Substitutions in a minibinder against an AraC family transcriptional regulator

The target is an AraC family transcriptional regulator from Pseudomonadota.

Target sequence: MVTVVPEVFPCEQDRTQFQHFAELPGIELYQAHISRYAFEPHIHEAFGIGTIESGAQRFRYRGTNYVAPVHSLVMINPDELHTGESACAEGWRYRMIYIDPAEMDRLTGDRNWWFSDALRTDARLAQPFSHALAQMWQAQSALERQGALLDLLEWLRPLA

Starting binder, a 63-residue minibinder: HSKFEEPQKQVFLELIEVLRNSKGEEDFKRILRGFSPNFLRRFYKFLYGSSEGAEEWLDWVWS

The predicted pose of the binder on its target:
Amino acid sequence: MVTVVPEVFPCEQDRTQFQHFAELPGIELYQAHISRYAFEPHIHEAFGIGTIESGAQRFRYRGTNYVAPVHSLVMINPDELHTGESACAEGWRYRMIYIDPAEMDRLTGDRNWWFSDALRTDARLAQPFSHALAQMWQAQSALERQGALLDLLEWLRPLA
Amino acid sequence: HSKFEEPQKQVFLELIEVLRNSKGEEDFKRILRGFSPNFLRRFYKFLYGSSEGAEEWLDWVWS
């Protein structure tokens, strides 16, 4: 079966950070700069939504290969096998939010949330999403973080 | 419409309480600047029942 995403990488230049919050128990933020590591096929029991901040990512999902450059929104549904690696010699830098299905239901009232597209390359979509993620990372209070999360979900709702 | 936004309503109610305890106009504005303009437009509509005047209010927040 699929391997878990590692917390420690062999290459010293491959760096990750993650955050979780007491007021948002079904939410995890993750950001990374990956140049050498290639993720083996794996799954998450949560929705994974992310933006490419620099470089480009190559990934395989639902039998299709994708290349996600800057200004891309990547959307992975729960329990779906996927990969990830750099499409660029310099690597890629990205941010992800993971949202448990139960938490998505609680926040949106939609038990059937499901992204039909795995990749949308459109700055008018990706930039507001990236801004909301950055605000969650930088929030100085739980209330600001919750506000940023609500903004993020409003941007995602038409895609689900 | 108004009944379907319970998580957002809870955030708005908490924000009202934080603002009620603010320490003057500059603190009030500082607190509001922690939120996006789109969030603040929704908050304004929640408070006043209309978006009329929201842009002038936002201008004041960032003045």

Every structure and every effect on binding described here comes from computation, not experiment.

Q: Does changing the binder's Gln8 to Ile and Phe35 to Asn weaken predicted binding?

A: Yes, greatly, and the variant has no reliable modelled pose. In the parent sequence, Gln8 in helix 1 rests on target Leu150, while Phe35, in a loop, covers target Leu143, Glu144 and Gly147. Losing that broad nonpolar ring is a plausible cause, but the substitutions are not tested apart.

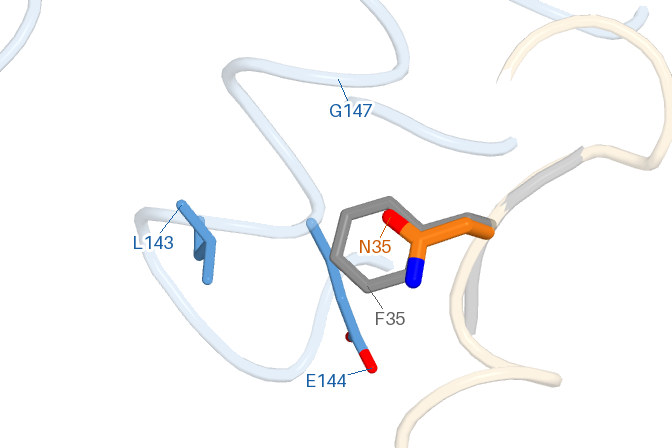
Phe35 to Asn, overlaid on the parent's pose near target Leu143, Glu144 and Gly147, with the old side chain gray, the new one orange and target residues blue. In every panel, a dashed line is a polar contact in that particular model; some don't hold up in repeat predictions, and the text doesn't count them.

Q: Characterise the effect of Ser2 to Arg on binding to the target.

A: Neutral: predicted binding is about the same. Neither side chain makes a lasting target contact from this loop near the binder's N-terminus, so the added charge apparently has no partner. The parent sequence stays.

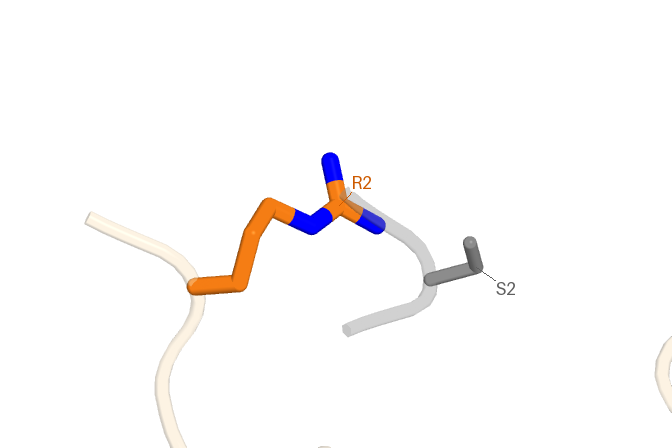
Ser2 to Arg, with the old binder overlaid on the new pose and no target residue near enough to draw.

Q: How would you describe the impact of Val18 to Glu on binding?

A: Negligible, the model suggests. Val18 in helix 1 only grazes target Leu143, whereas Glu lies against it. A charged side chain may gain little from meeting a leucine, and the substitution is not kept.

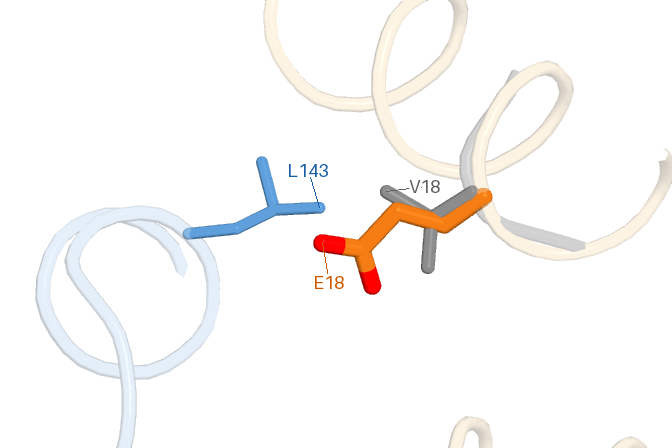
Val18 to Glu beside target Leu143.

Q: Claim: the variant with Gly34 to Tyr and Asn38 to Ser binds better than the parent sequence. Agree or disagree?

A: Disagree; it is predicted to bind worse. In helix 2, Tyr34 presses on target Glu144, which Gly hardly reaches. In helix 3, Ser38 trades a faint contact with target Trp155 for an equally faint one with Asp151. These contacts do not explain the decline, and both substitutions are dropped.

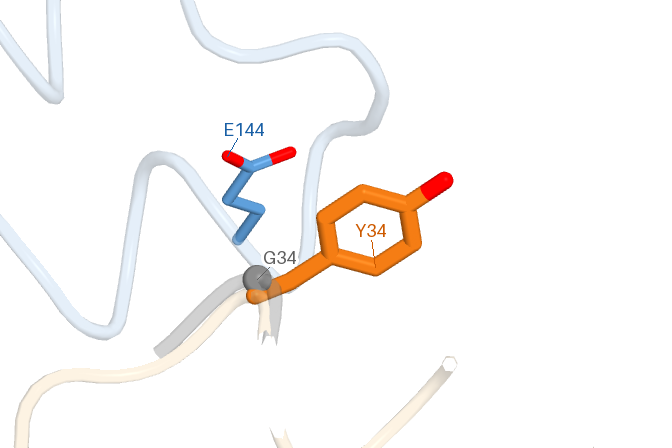
Gly34 to Tyr beside target Glu144.

Q: Is the effect of Val11 to Ser with Gly34 to Leu on affinity positive, negative or null?

A: Strongly negative in the prediction, with no dependable pose. Val11 in helix 1 sits against target Leu143, Gln146 and Leu150, a largely nonpolar patch that a small hydroxyl side chain would probably cover poorly. Leu34, which adds bulk near target Glu144, may share the blame.

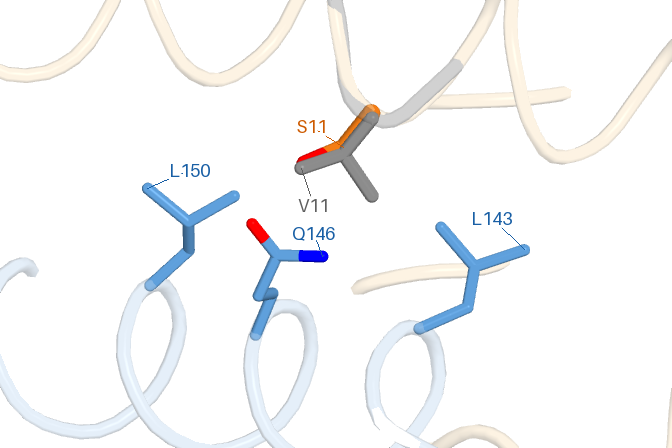
Val11 to Ser, overlaid on the parent's pose near target Leu143, Gln146 and Leu150.

Q: Is the interaction with the target likely to be reinforced by Phe35 to His?

A: No, it is predicted to be badly undermined, and the binder cannot be placed with confidence. This time the change at position 35 stands alone. His keeps a ring but is smaller and more polar, which suggests that the surface formed by target Leu143, Glu144 and Gly147 needs a large hydrophobic face. That also fits the earlier Asn variant.

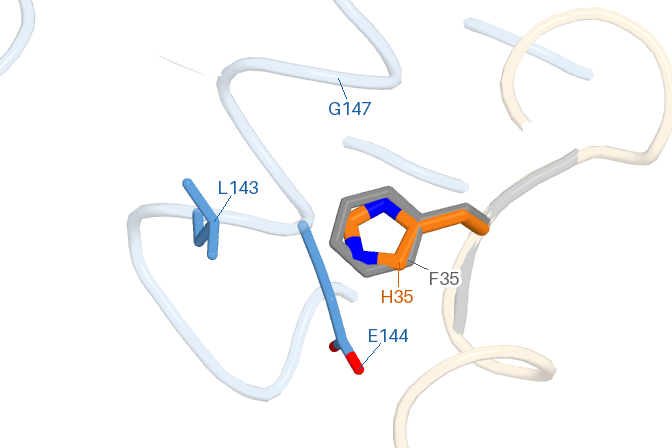
Phe35 to His, overlaid on the parent's pose near target Leu143, Glu144 and Gly147.

Q: Does Val11 to Arg together with Leu15 to Ala weaken binding?

A: Yes, predicted binding falls sharply, and no trustworthy pose emerges. In the parent sequence, both helix 1 residues contact target Leu143. Arg would bring a charge to the leucine patch and Ala would leave less of it covered, so either could be responsible.

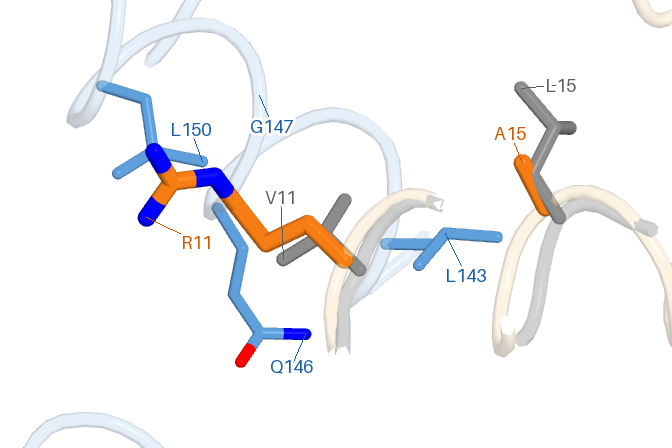
Val11 to Arg and Leu15 to Ala, overlaid on the parent's pose near target Leu143, Gln146, Gly147 and Leu150.

Q: Characterise the effect of Gly34 to Asn on binding to the target.

A: Unfavourable: computed binding suffers. Asn34 lies against target Glu144 and hydrogen-bonds to it, but the binder's neighbouring Phe35 loses contact with target Gly147. Glycine may allow a close approach or a backbone shape that a side chain disturbs, so Gly34 stays.

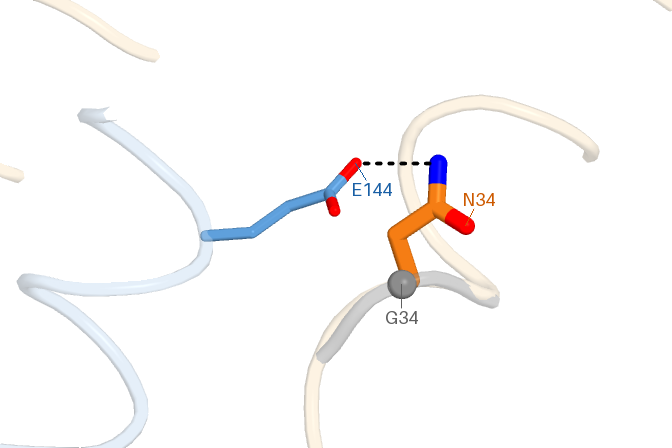
Gly34 to Asn beside target Glu144.

Q: How would you describe the impact of Glu5 to Thr on binding?

A: Positive, according to the prediction. Glu5, in the N-terminal loop, has no consistent target contact, while Thr settles against target Thr108. The binder's Gln8 also gains a hydrogen bond to target Glu154, although Val11 loses contact with target Gln146. A short, uncharged side chain seems to fit this edge better, and Thr5 joins the parent sequence.

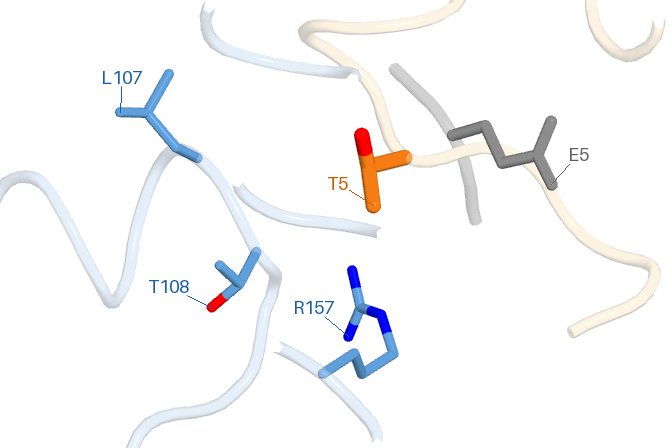
Glu5 to Thr near target Leu107, Thr108 and Arg157.

Q: Claim: the Gln8 to Asn variant is a better binder than the parent sequence. Agree or disagree?

A: Disagree; the two are predicted to be about equal. The shorter Asn still rests on target Leu150 but gives up the hydrogen bond to Glu154, while the binder's Thr5 gains one to the backbone of target Leu107. The changes may offset each other, and Gln8 remains.

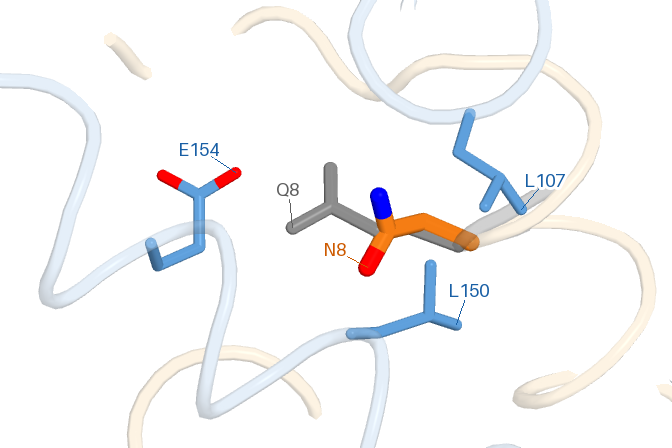
Gln8 to Asn near target Leu107, Leu150 and Glu154.

Q: Is the effect of Val11 to Ile with Arg42 to Tyr on affinity positive, negative or null?

A: Negative, as modelled. Ile11 keeps target Leu143 and Leu150 and adds Gln146. In helix 3, Tyr42 still touches target Glu154 but cannot form Arg's salt bridge with Asp151. The binder's Asn38 gains a hydrogen bond to that aspartate, while Gln8 loses its bond to target Glu154. Removing a positive charge beside two acidic residues is a likely cost, though it is not isolated. Neither substitution is kept.

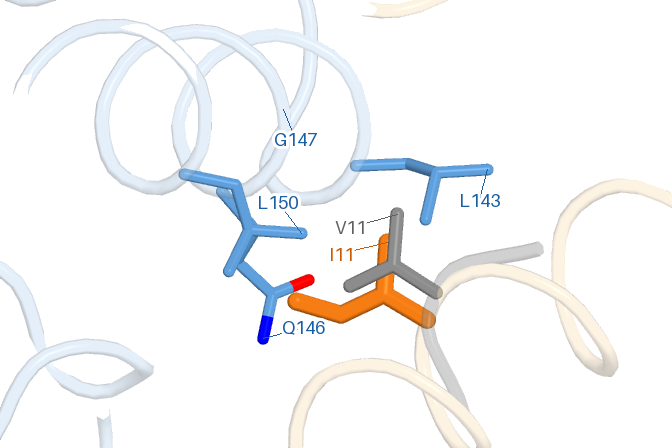
Val11 to Ile near target Leu143, Gln146, Gly147 and Leu150.

Q: Is the interaction with the target likely to be reinforced by Pro7 to Phe?

A: Yes, the model predicts a stronger interaction. Pro7 in helix 1 touches only target Leu107, whereas Phe also reaches Leu24, Gln146, Leu149 and Leu150. The binder's Phe39 gains target Leu150, Val11 exchanges target Leu143 for Gln146, and Gln8 loses its hydrogen bond to target Glu154. Filling a leucine-rich pocket probably outweighs those losses, and Phe7 enters the parent sequence.

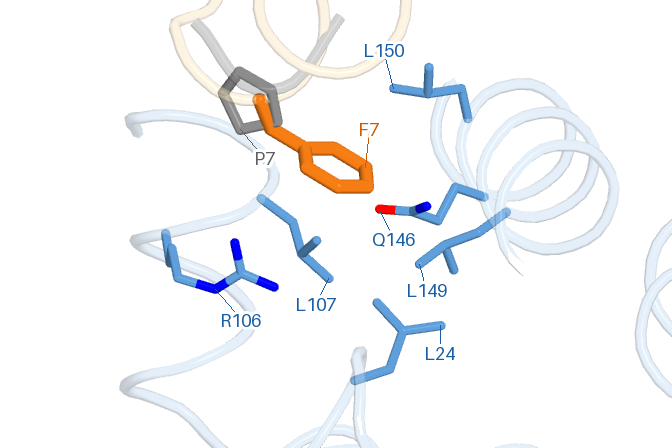
Pro7 to Phe among target Leu24, Arg106, Leu107, Gln146, Leu149 and Leu150.

Q: Does Phe7 to Ala together with Val18 to Ala weaken binding?

A: Yes, in the prediction it does. Ala7 retains only target Leu107, and the binder's Phe39 loses target Leu150, although Gln8 recovers its hydrogen bond to target Glu154. Ala18 skims target Leu143 just as Val does. The emptied pocket at position 7 is the likelier cause, and the parent sequence stands.

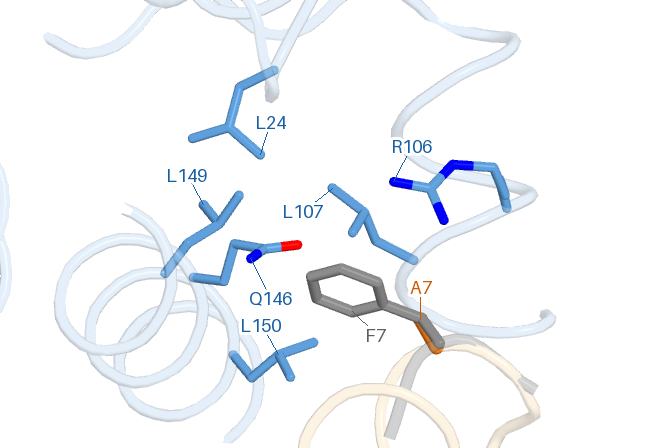
Phe7 to Ala among target Leu24, Arg106, Leu107, Gln146, Leu149 and Leu150.

Q: Characterise the effect of Leu15 to Val with Gly34 to Asn on binding to the target.

A: Unfavourable: binding is expected to decline. Val15 keeps the contact with target Leu143. Asn34 again hydrogen-bonds to target Glu144, and this time the binder's Phe35 loses contact with that glutamate. Asn34 is already a predicted liability alone, so the role of Val15 is unclear. Both are discarded.

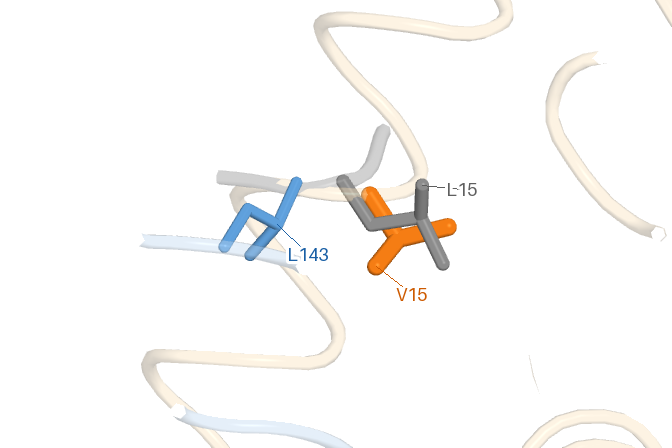
Leu15 to Val beside target Leu143.

Q: How would you describe the impact of Gly34 to Tyr alone on binding?

A: Negative, the computation indicates. Tyr lies on target Glu144, where Gly makes only slight contact, so the contacts alone do not account for the loss. Since Asn also fares worse, the position may simply favour having no side chain. Gly34 is retained.

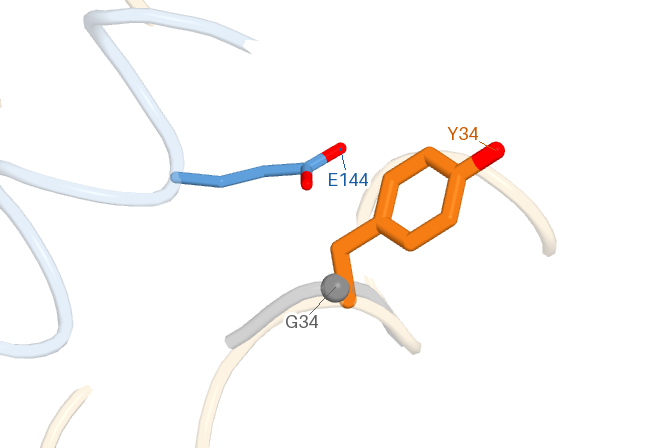
Gly34 to Tyr next to target Glu144.

Q: Claim: the variant with Ser2 to Arg and Asn38 to Phe binds better than the parent sequence. Agree or disagree?

A: Agree; it is predicted to bind better. Unlike Ser, Arg2 engages the target, forming a salt bridge with Glu154 and lying against Arg157 despite their like charges. Phe38 spreads over target Asp151, Glu154 and Trp155, where Asn only brushes Trp155. The backbone of the binder's Phe39 also gains a hydrogen bond to target Asp151. Arg2 alone is neutral in an earlier parent sequence, but it makes no steady contact there, so either substitution may contribute here. Both are kept.

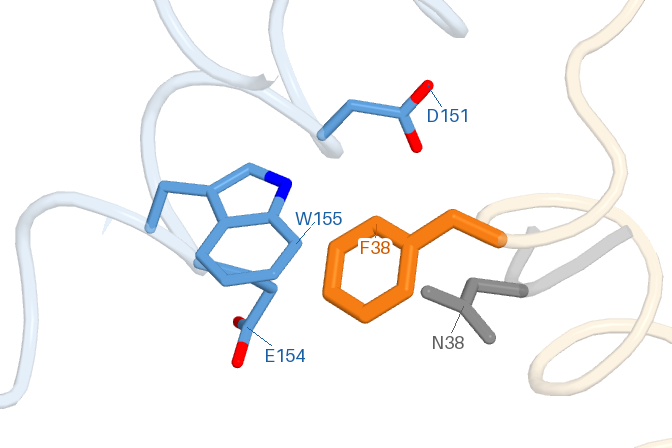
Asn38 to Phe against target Asp151, Glu154 and Trp155.

The best design overall carries Ser2 to Arg, Glu5 to Thr, Pro7 to Phe and Asn38 to Phe. It has a confidently modelled interface and is predicted to bind far better than the starting binder.

Final sequence: HRKFTEFQKQVFLELIEVLRNSKGEEDFKRILRGFSPFFLRRFYKFLYGSSEGAEEWLDWVWS

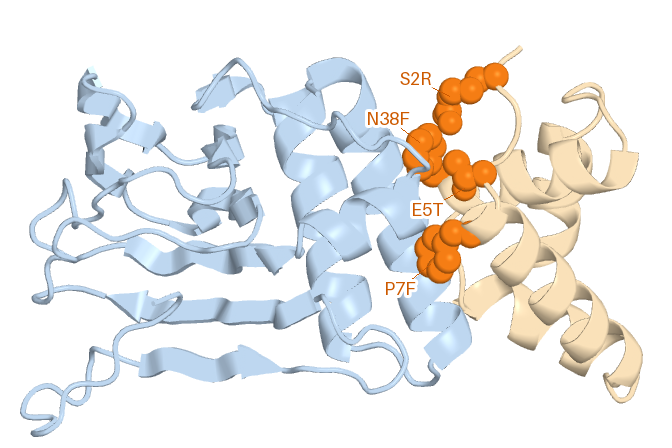
The whole final complex, with the target pale blue, the binder pale orange and side chains that differ from the start as orange spheres.

For this target, the predictions favour hydrophobic cover along the helix running from Leu143 through Leu150. The binder supplies Phe7 for the pocket around target Leu107, Leu149 and Leu150, and Phe35 for target Leu143, Glu144 and Gly147. Its Val11, Leu15 and Phe39 add nonpolar packing along the same helix.

Around that core, the favoured design puts a small, uncharged Thr5 against target Thr108 and an aromatic Phe38 against target Trp155. The acidic target residues get polar partners: Asp151 hydrogen-bonds to the binder's Ser36 and Phe39 backbone, and Glu154 forms salt bridges with its Arg2 and Arg42.

The predictions argue most clearly against a polar replacement for the binder's Phe35 and against replacing Gly34, even when that adds a contact. On the weaker evidence of paired substitutions, they also discourage shrinking Phe7 or Leu15, making Val11 polar or charged, and removing the charge of Arg42.